Editing a nanobody against a phage associated protein

The site on this phage associated protein poses a problem of mixed chemistry. Its helices display tryptophans and aliphatic side chains, which favor burial, beside amides and acids, which need water or hydrogen-bond partners. A binder has to cover the first kind without stranding the second.

Target sequence: MKIDYINFFEQVVPDWMRESNVKMQEVGFNTEAYWQWANQSIVAICEKYGNDSLINGQFHLIWEWLEDKANGG

Starting nanobody: QVQLQESGGGLVQAGGSLRLSCAASGTLIMLPIVGWYRQAPGKERELVAGITTSSRTNYADSVKSRFTISRDNAKNTVYLQMNSLKPEDTAVYYCAARLSRAVDHYYWGQGTQVTVSS

Predicted structure:
């Protein structure tokens, strides 16, 4: 499988971040509905890329960052 | 749907070692916050060890220095290495995951029996 990593970082990640902001406004900040959506949407992306380690690693970092931001302070 | 599966349990002599594995089946590719719990007959279920997405760990005092929790994100698997096992470690061991510290819902495995004979 040949992965277009440039498109991943230029399009897929920014689009996900925008959708995440919309979802937070829709269902509320730091809610179960938000985190369930985040899990489902990230799994779909990671499966699309065949669970490539870079793709999965990037979303692990994003998840850690969001969870710390929501619950770390 | 998320399902967790434990493996690696069994019968071992005191002083021995076992390695438990917890893997997600279904669509969850992350194990964001994972804990190993154990329940001995007649006792309440207790947290043994926990690990976050960033591999921060915590341990119950009763297992500290003997048990090590670790994760392999490429395999979406969490491990519990149990060394210097004692009869009092005999229990059913469960792995559980939750998506965030703000989410009370846990996804549980069915458990694996660990029996430590003297």
């Amino acid at each position: 499988m040949k992965i277009d990593y440039i498109n991943f970082f230029e399009q897929v990640v920014p689009d996900w971040m925008r959708e995440s902001n919309v979802k937070m406004q829709e269902v509320g900040f730091n809610t179960e509905a938000y985190w369930q959506w985040a899990n489902q949407s990230i799994v779909a992306i990671c499966e699309k890329y065949g669970n490539d380690s870079l793709i999965n690693g990037q979303f692990h970092l994003i998840w850690e960052w969001l969870e710390d931001k929501a619950n770390g302070g | 749907q998320v399902q967790l599966q434990e493996s690696g349990g069994g019968l071992v002599q005191a002083g021995g070692s076992l390695r438990l594995s917890c893997a997600a089946s279904g669509t969850l590719i992350m194990l964001p916050i994972v804990g190993w719990y154990r329940q001995a007959p007649g006792k309440e279920r207790e947290l043994v060890a926990g690990i976050t997405t960033s591999s921060r760990t915590n341990y119950a005092d009763s297992v500290k220095s003997r048990f090590t929790i670790s994760r392999d994100n490429a395999k979406n698997t969490v491990y519990l290495q149990m060394n210097s096992l004692k009869p009092e470690d005999t229990a059913v061991y469960y792995c559980a995951a939750r998506l965030s510290r703000a989410v009370d819902h846990y996804y549980w495995g069915q458990g694996t029996q660990v029996t430590v004979s003297s």

All structures and outcomes here are computed, and no affinity is measured. Residues are numbered sequentially along each chain, not by an antibody scheme. Each variant edits the working design, the best nanobody so far, and is compared with it.

The first variant is M30F+Y106R. M30 in CDR1 rests on target H60 and W63, while Y106 in CDR3 has no stable contact. The predicted affinity flag points up, and both edits enter the working design. Neither new residue holds a steady contact, so the interface does not explain the gain, and neither edit can be credited alone.

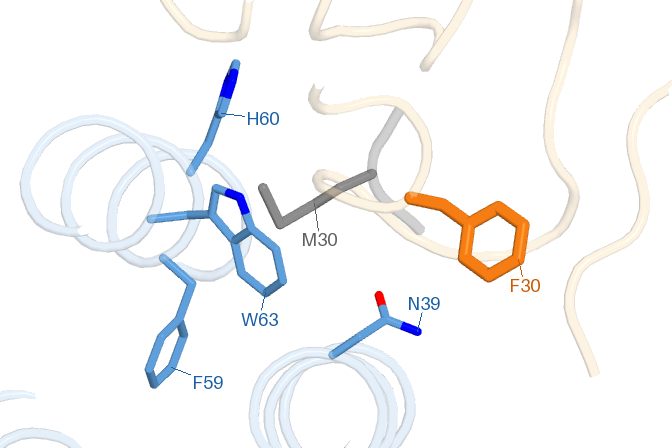
M30F near target N39, F59, H60 and W63, with the old side chain gray, the new one orange and target residues blue. These views use one predicted model apiece and draw its polar contacts as dashes; only those that persist from model to model count as bonds in the text.

P32K replaces a CDR1 proline lying against target W63. The predicted effect on affinity is detrimental, so the proline stays. K32 hydrogen-bonds to target N39, but binder N73 loses target H60 and binder L99 loses its backbone bond to W63. A flexible, charged chain may not repay these losses, even with new contacts elsewhere in CDR1.

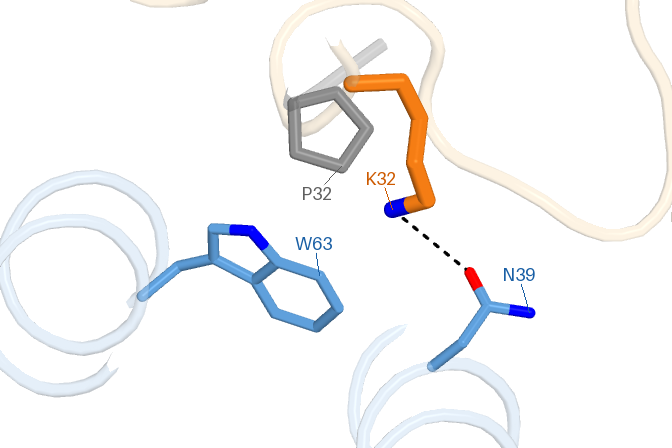
P32K with target N39 and W63.

L99P edits a CDR3 leucine that packs against target W35, Q36, N39 and W63 and bonds to W63 through its backbone. The prediction flags a large affinity loss, and the edit is dropped. No reliable binding pose emerges. Proline shortens the side chain and restricts the backbone, and either change could unseat the loop.

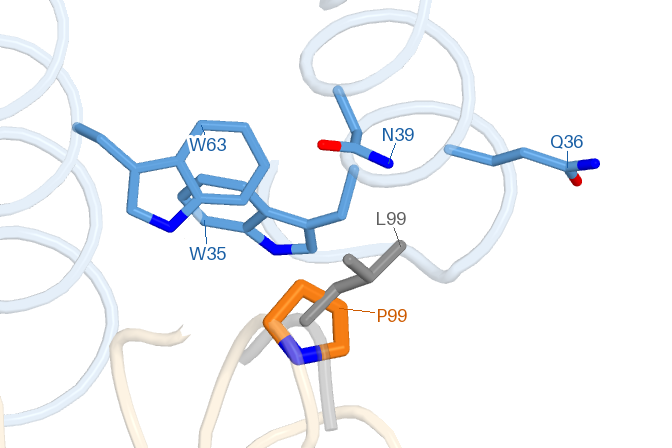
L99P with target W35, Q36, N39 and W63.

P32Y returns to the proline on target W63. If the binder takes on this edit, its engagement is predicted to strengthen, and Y32 joins the working design. Tyrosine both hydrogen-bonds to target N39 and packs against it, while binder L28, F30 and L31 gain packing on target C46, N56 and N39, respectively. Binder N73 again loses H60. Since lysine also bonds to N39, the advantage probably comes from the neutral ring and the packing around it.

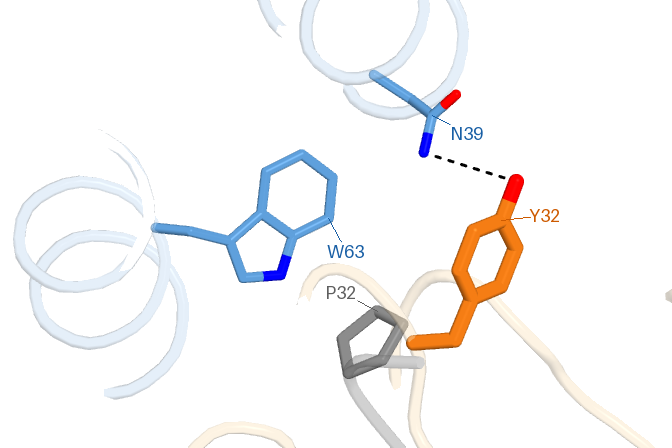
P32Y with target N39 and W63.

F30G+L31I alters neighbors in CDR1. F30 now lies on target N56 and H60, and L31 packs against target N39, I42 and W63, with a backbone bond to W63. Predicted affinity drops sharply, and the pair is discarded. The model finds no dependable pose. Losing the ring, branching next to the backbone at 31, or both could be responsible.

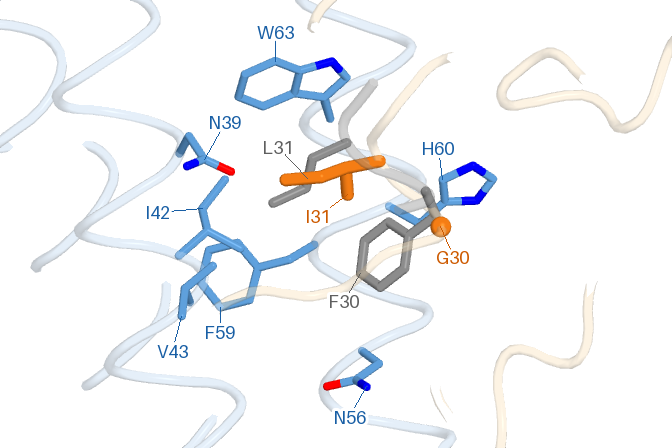
F30G+L31I with target N39, I42, V43, N56, F59, H60 and W63.

T53I+S100P spans two loops. T53 in CDR2 packs on target W63 and hydrogen-bonds to E67 and, through its backbone, H60; S100 in CDR3 touches target W35. The expected effect on affinity is harmful, so neither is kept. I53 rests on W63, E64 and E67 without those bonds, and P100 still meets W35. Binder S54 picks up bonds to E67, but Y32 and L99 lose some packing, which may contribute to the decline.

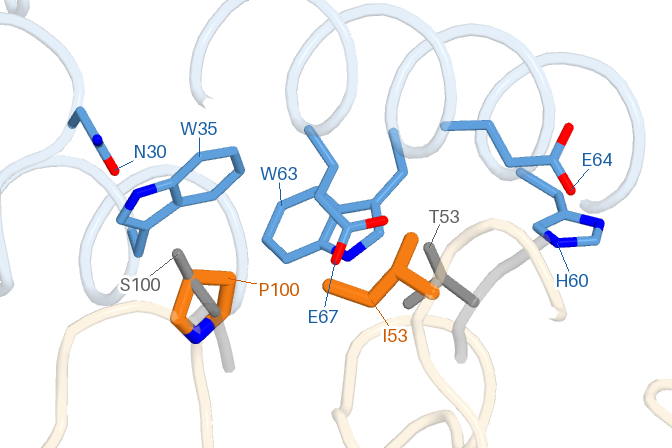
T53I+S100P with target N30, W35, H60, W63, E64 and E67.

L31D changes only the leucine set against target N39, I42 and W63. It is flagged for a severe predicted loss of affinity and set aside. No credible pose remains. The likely cause is that a carboxylate must shed water to enter this largely nonpolar spot and cannot replace leucine's packing.

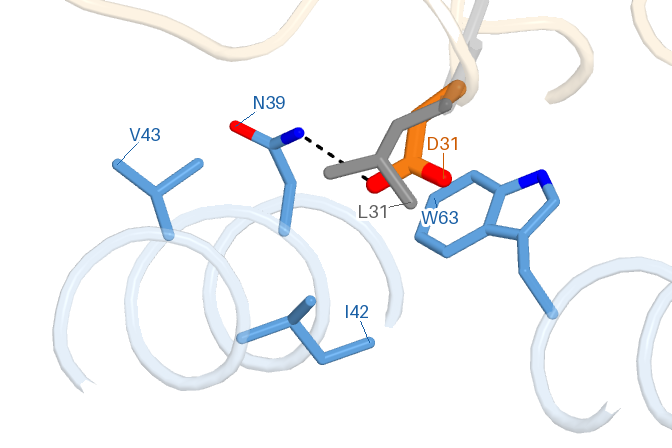
L31D with target N39, I42, V43 and W63.

T27P+T53P replaces a CDR1 threonine that grazes target N39 and V43, and the CDR2 threonine that engages target H60, W63 and E67. With these edits, engagement is expected to be badly impaired, so both threonines stay. The complex has no trustworthy pose. Proline at 53 lacks both a hydroxyl and a backbone NH to donate, though distortion at 27 could also matter.

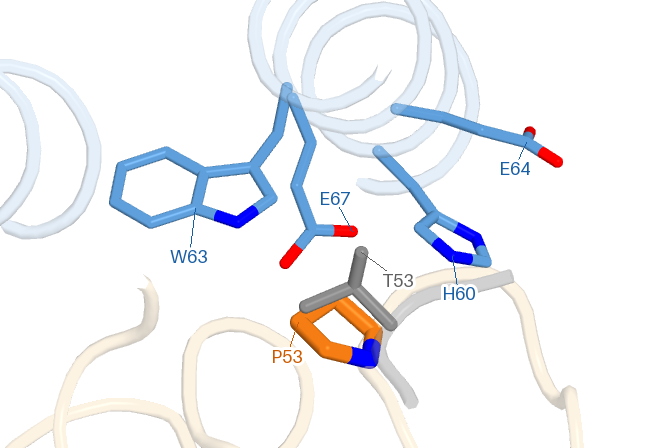
T53P with target H60, W63, E64 and E67.

L31V+S54D edits the leucine on target N39, I42 and W63 along with a CDR2 serine touching target E64. The computed affinity flag points steeply down, and the pair is dropped. Again the pose is unresolved. Valine may be too short, and aspartate may be repelled by the target's nearby acids.

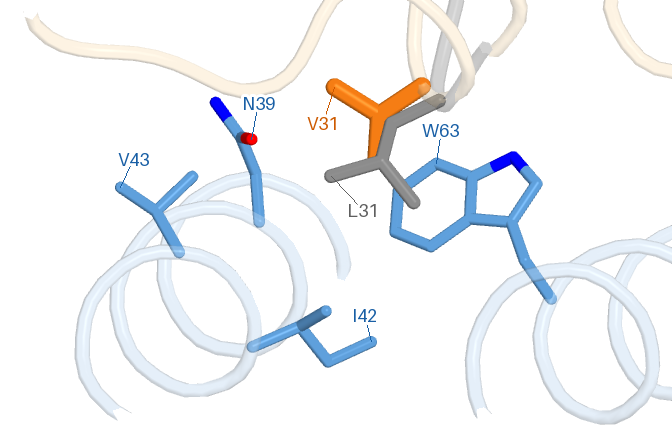
L31V with target N39, I42, V43 and W63.

In L99K+V103G, the old leucine covers target W35, Q36, N39 and W63, and the CDR3 valine touches target E32. The predicted effect on affinity is strongly detrimental, and neither edit is retained. K99 only brushes Q36, G103 has no lasting contact, and the pose shifts, costing binder L31 and Y32 some of their hold. Removing nonpolar bulk from CDR3 plausibly loosens the whole interface.

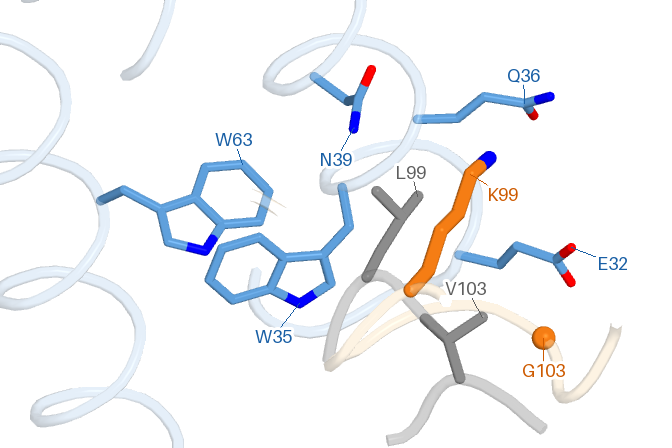
L99K+V103G with target E32, W35, Q36, N39 and W63.

L99R+Y107L changes the same leucine and a CDR3 tyrosine that skims target Q36. The model flags a major affinity loss, so the working design stands. R99 forms a salt bridge with target E32 but gives up leucine's packing, and L107 makes no steady contact. An exposed ion pair seems a poor substitute for covering tryptophans.

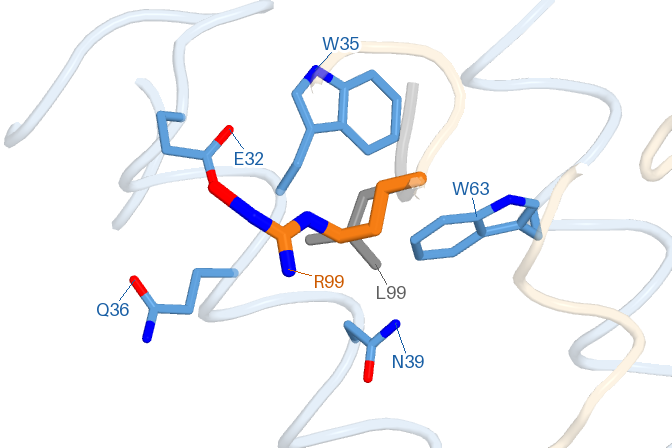
L99R with target E32, W35, Q36, N39 and W63.

L31W+S54V enlarges the leucine on target N39, I42 and W63 and the serine on target E64. A binder carrying both is expected to engage far more weakly, and they are discarded. No convincing pose is found. Tryptophan may overfill leucine's space, although valine beside an acid could share the blame.

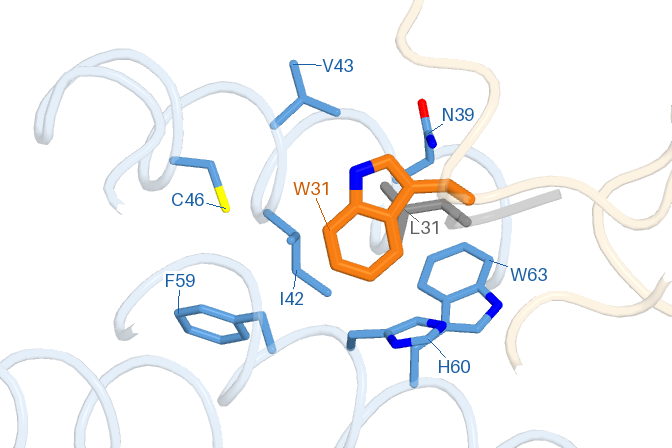
L31W with target N39, I42, V43, C46, F59, H60 and W63.

L31N+I33W pairs an edit at that leucine with one at a CDR1 isoleucine in faint contact with target E67. Predicted affinity falls a long way, and neither is kept. N31 hydrogen-bonds to target N39 and still meets W63 but loses I42, while W33 finds no stable partner. Binder Y32 also loses N39, suggesting that the new bond comes at the expense of a better arrangement.

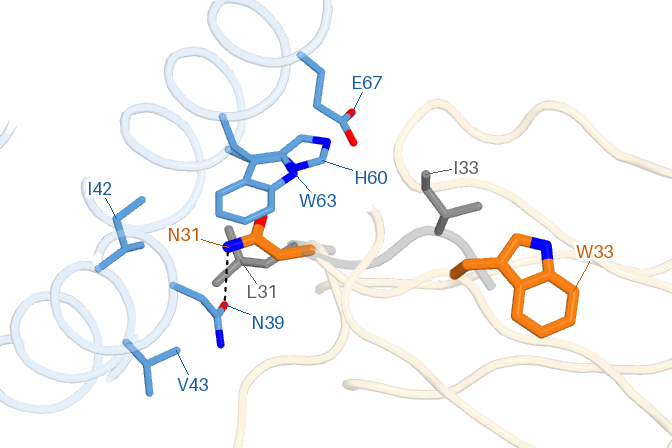
L31N+I33W with target N39, I42, V43, H60, W63 and E67.

S54H+D104P changes the serine on target E64 and a CDR3 aspartate with no steady contact. The predicted effect on affinity is beneficial, and both enter the working design. H54 keeps the packing on E64 and adds a hydrogen bond to target D68, while P104 just grazes target E32. A longer donor may suit the acidic patch, and removing a negative charge near E32 may also help; the two effects are not separated.

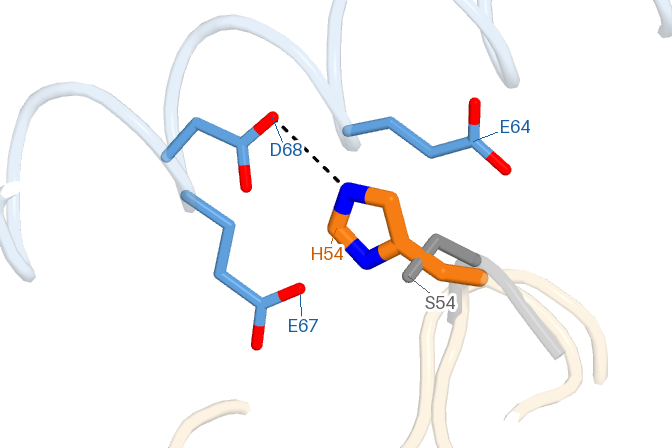
S54H with target E64, E67 and D68.

L31V+H54N shortens the leucine on target N39, I42 and W63 and replaces the histidine on target E64 and D68. The prediction flags a heavy affinity loss, so both edits are dropped. V31 holds only W63, and N54 only E64. Each new side chain appears to lack the reach of the old one.

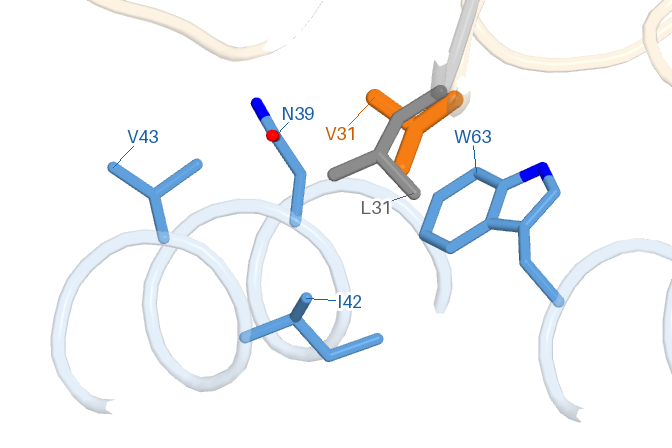
L31V with target N39, I42, V43 and W63.

L28G removes a CDR1 side chain resting on target V43 and C46. If the binder takes it on, engagement is predicted to suffer greatly, so the leucine stays. G28 has no persistent contact, and binder L31 and T53 lose their bonds to target W63 and E67, respectively. Leucine probably both covers a hydrophobic patch and steadies the loop.

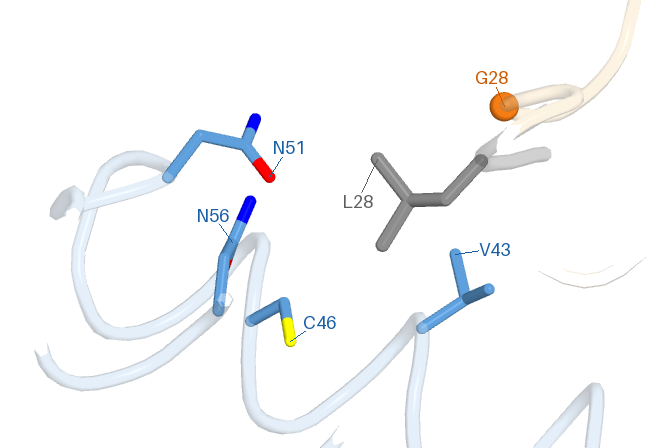
L28G with target V43, C46, N51 and N56.

R98K+R101S edits two CDR3 arginines, R98 without a steady contact and R101 lightly touching target N71. The predicted affinity flag is about flat, and the working design is unchanged. Neither replacement holds the target, so little seems to be at stake here.

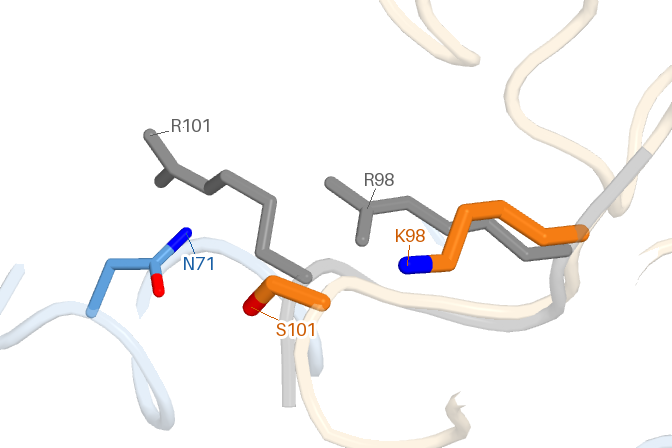
R98K+R101S with target N71.

R98K alone swaps that noncontacting arginine for another cation. No real effect on affinity is expected, and it is not adopted. K98 also stays clear of the target, and the similar result for the pair suggests that R101S is roughly neutral too.

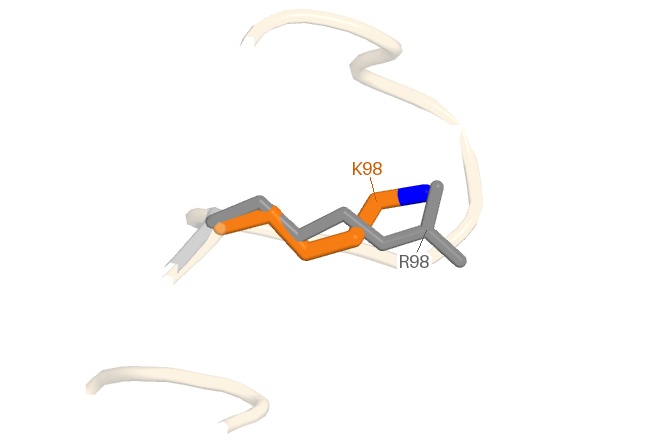
R98K, with no target residue close enough to be drawn.

The best design overall carries M30F+P32Y+S54H+D104P+Y106R. It is predicted to bind far better than the starting nanobody, with a confidently modelled interface.

Final sequence: QVQLQESGGGLVQAGGSLRLSCAASGTLIFLYIVGWYRQAPGKERELVAGITTHSRTNYADSVKSRFTISRDNAKNTVYLQMNSLKPEDTAVYYCAARLSRAVPHRYWGQGTQVTVSS

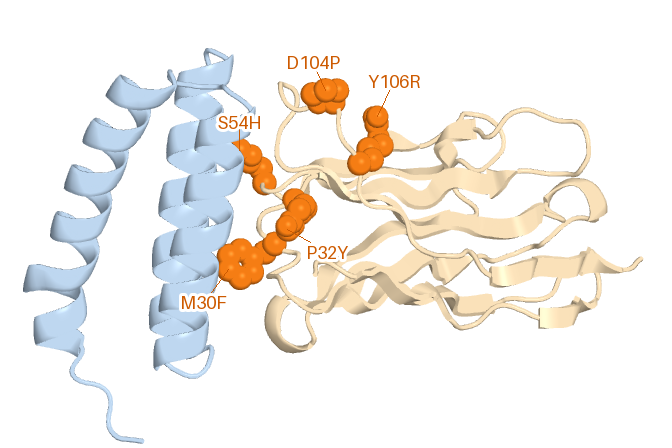
The whole final complex, with the target pale blue, the binder pale orange and side chains that differ from the start as orange spheres.

For this target, the predictions favor a core of binder leucines: L28 on target V43 and C46, L31 on N39, I42 and W63, and L99 on W35, Q36 and N39. Every variant replacing one fares much worse, although only L28G, L31D and L99P test this in isolation. Beside them, binder position 32 favors a tyrosine that packs on and bonds to target N39, and F30 covers target N56 and H60.

At the target's acidic edge, the predictions favor hydrogen-bond donors, with binder T53 meeting E67 and H54 reaching D68, though the evidence comes from paired edits. Binder positions 98 and 101 appear to tolerate the changes tried. The models argue against charge at binder 31, 32 or 99, proline at 99, resizing the core leucines, and trading their packing for a hydrogen bond or salt bridge.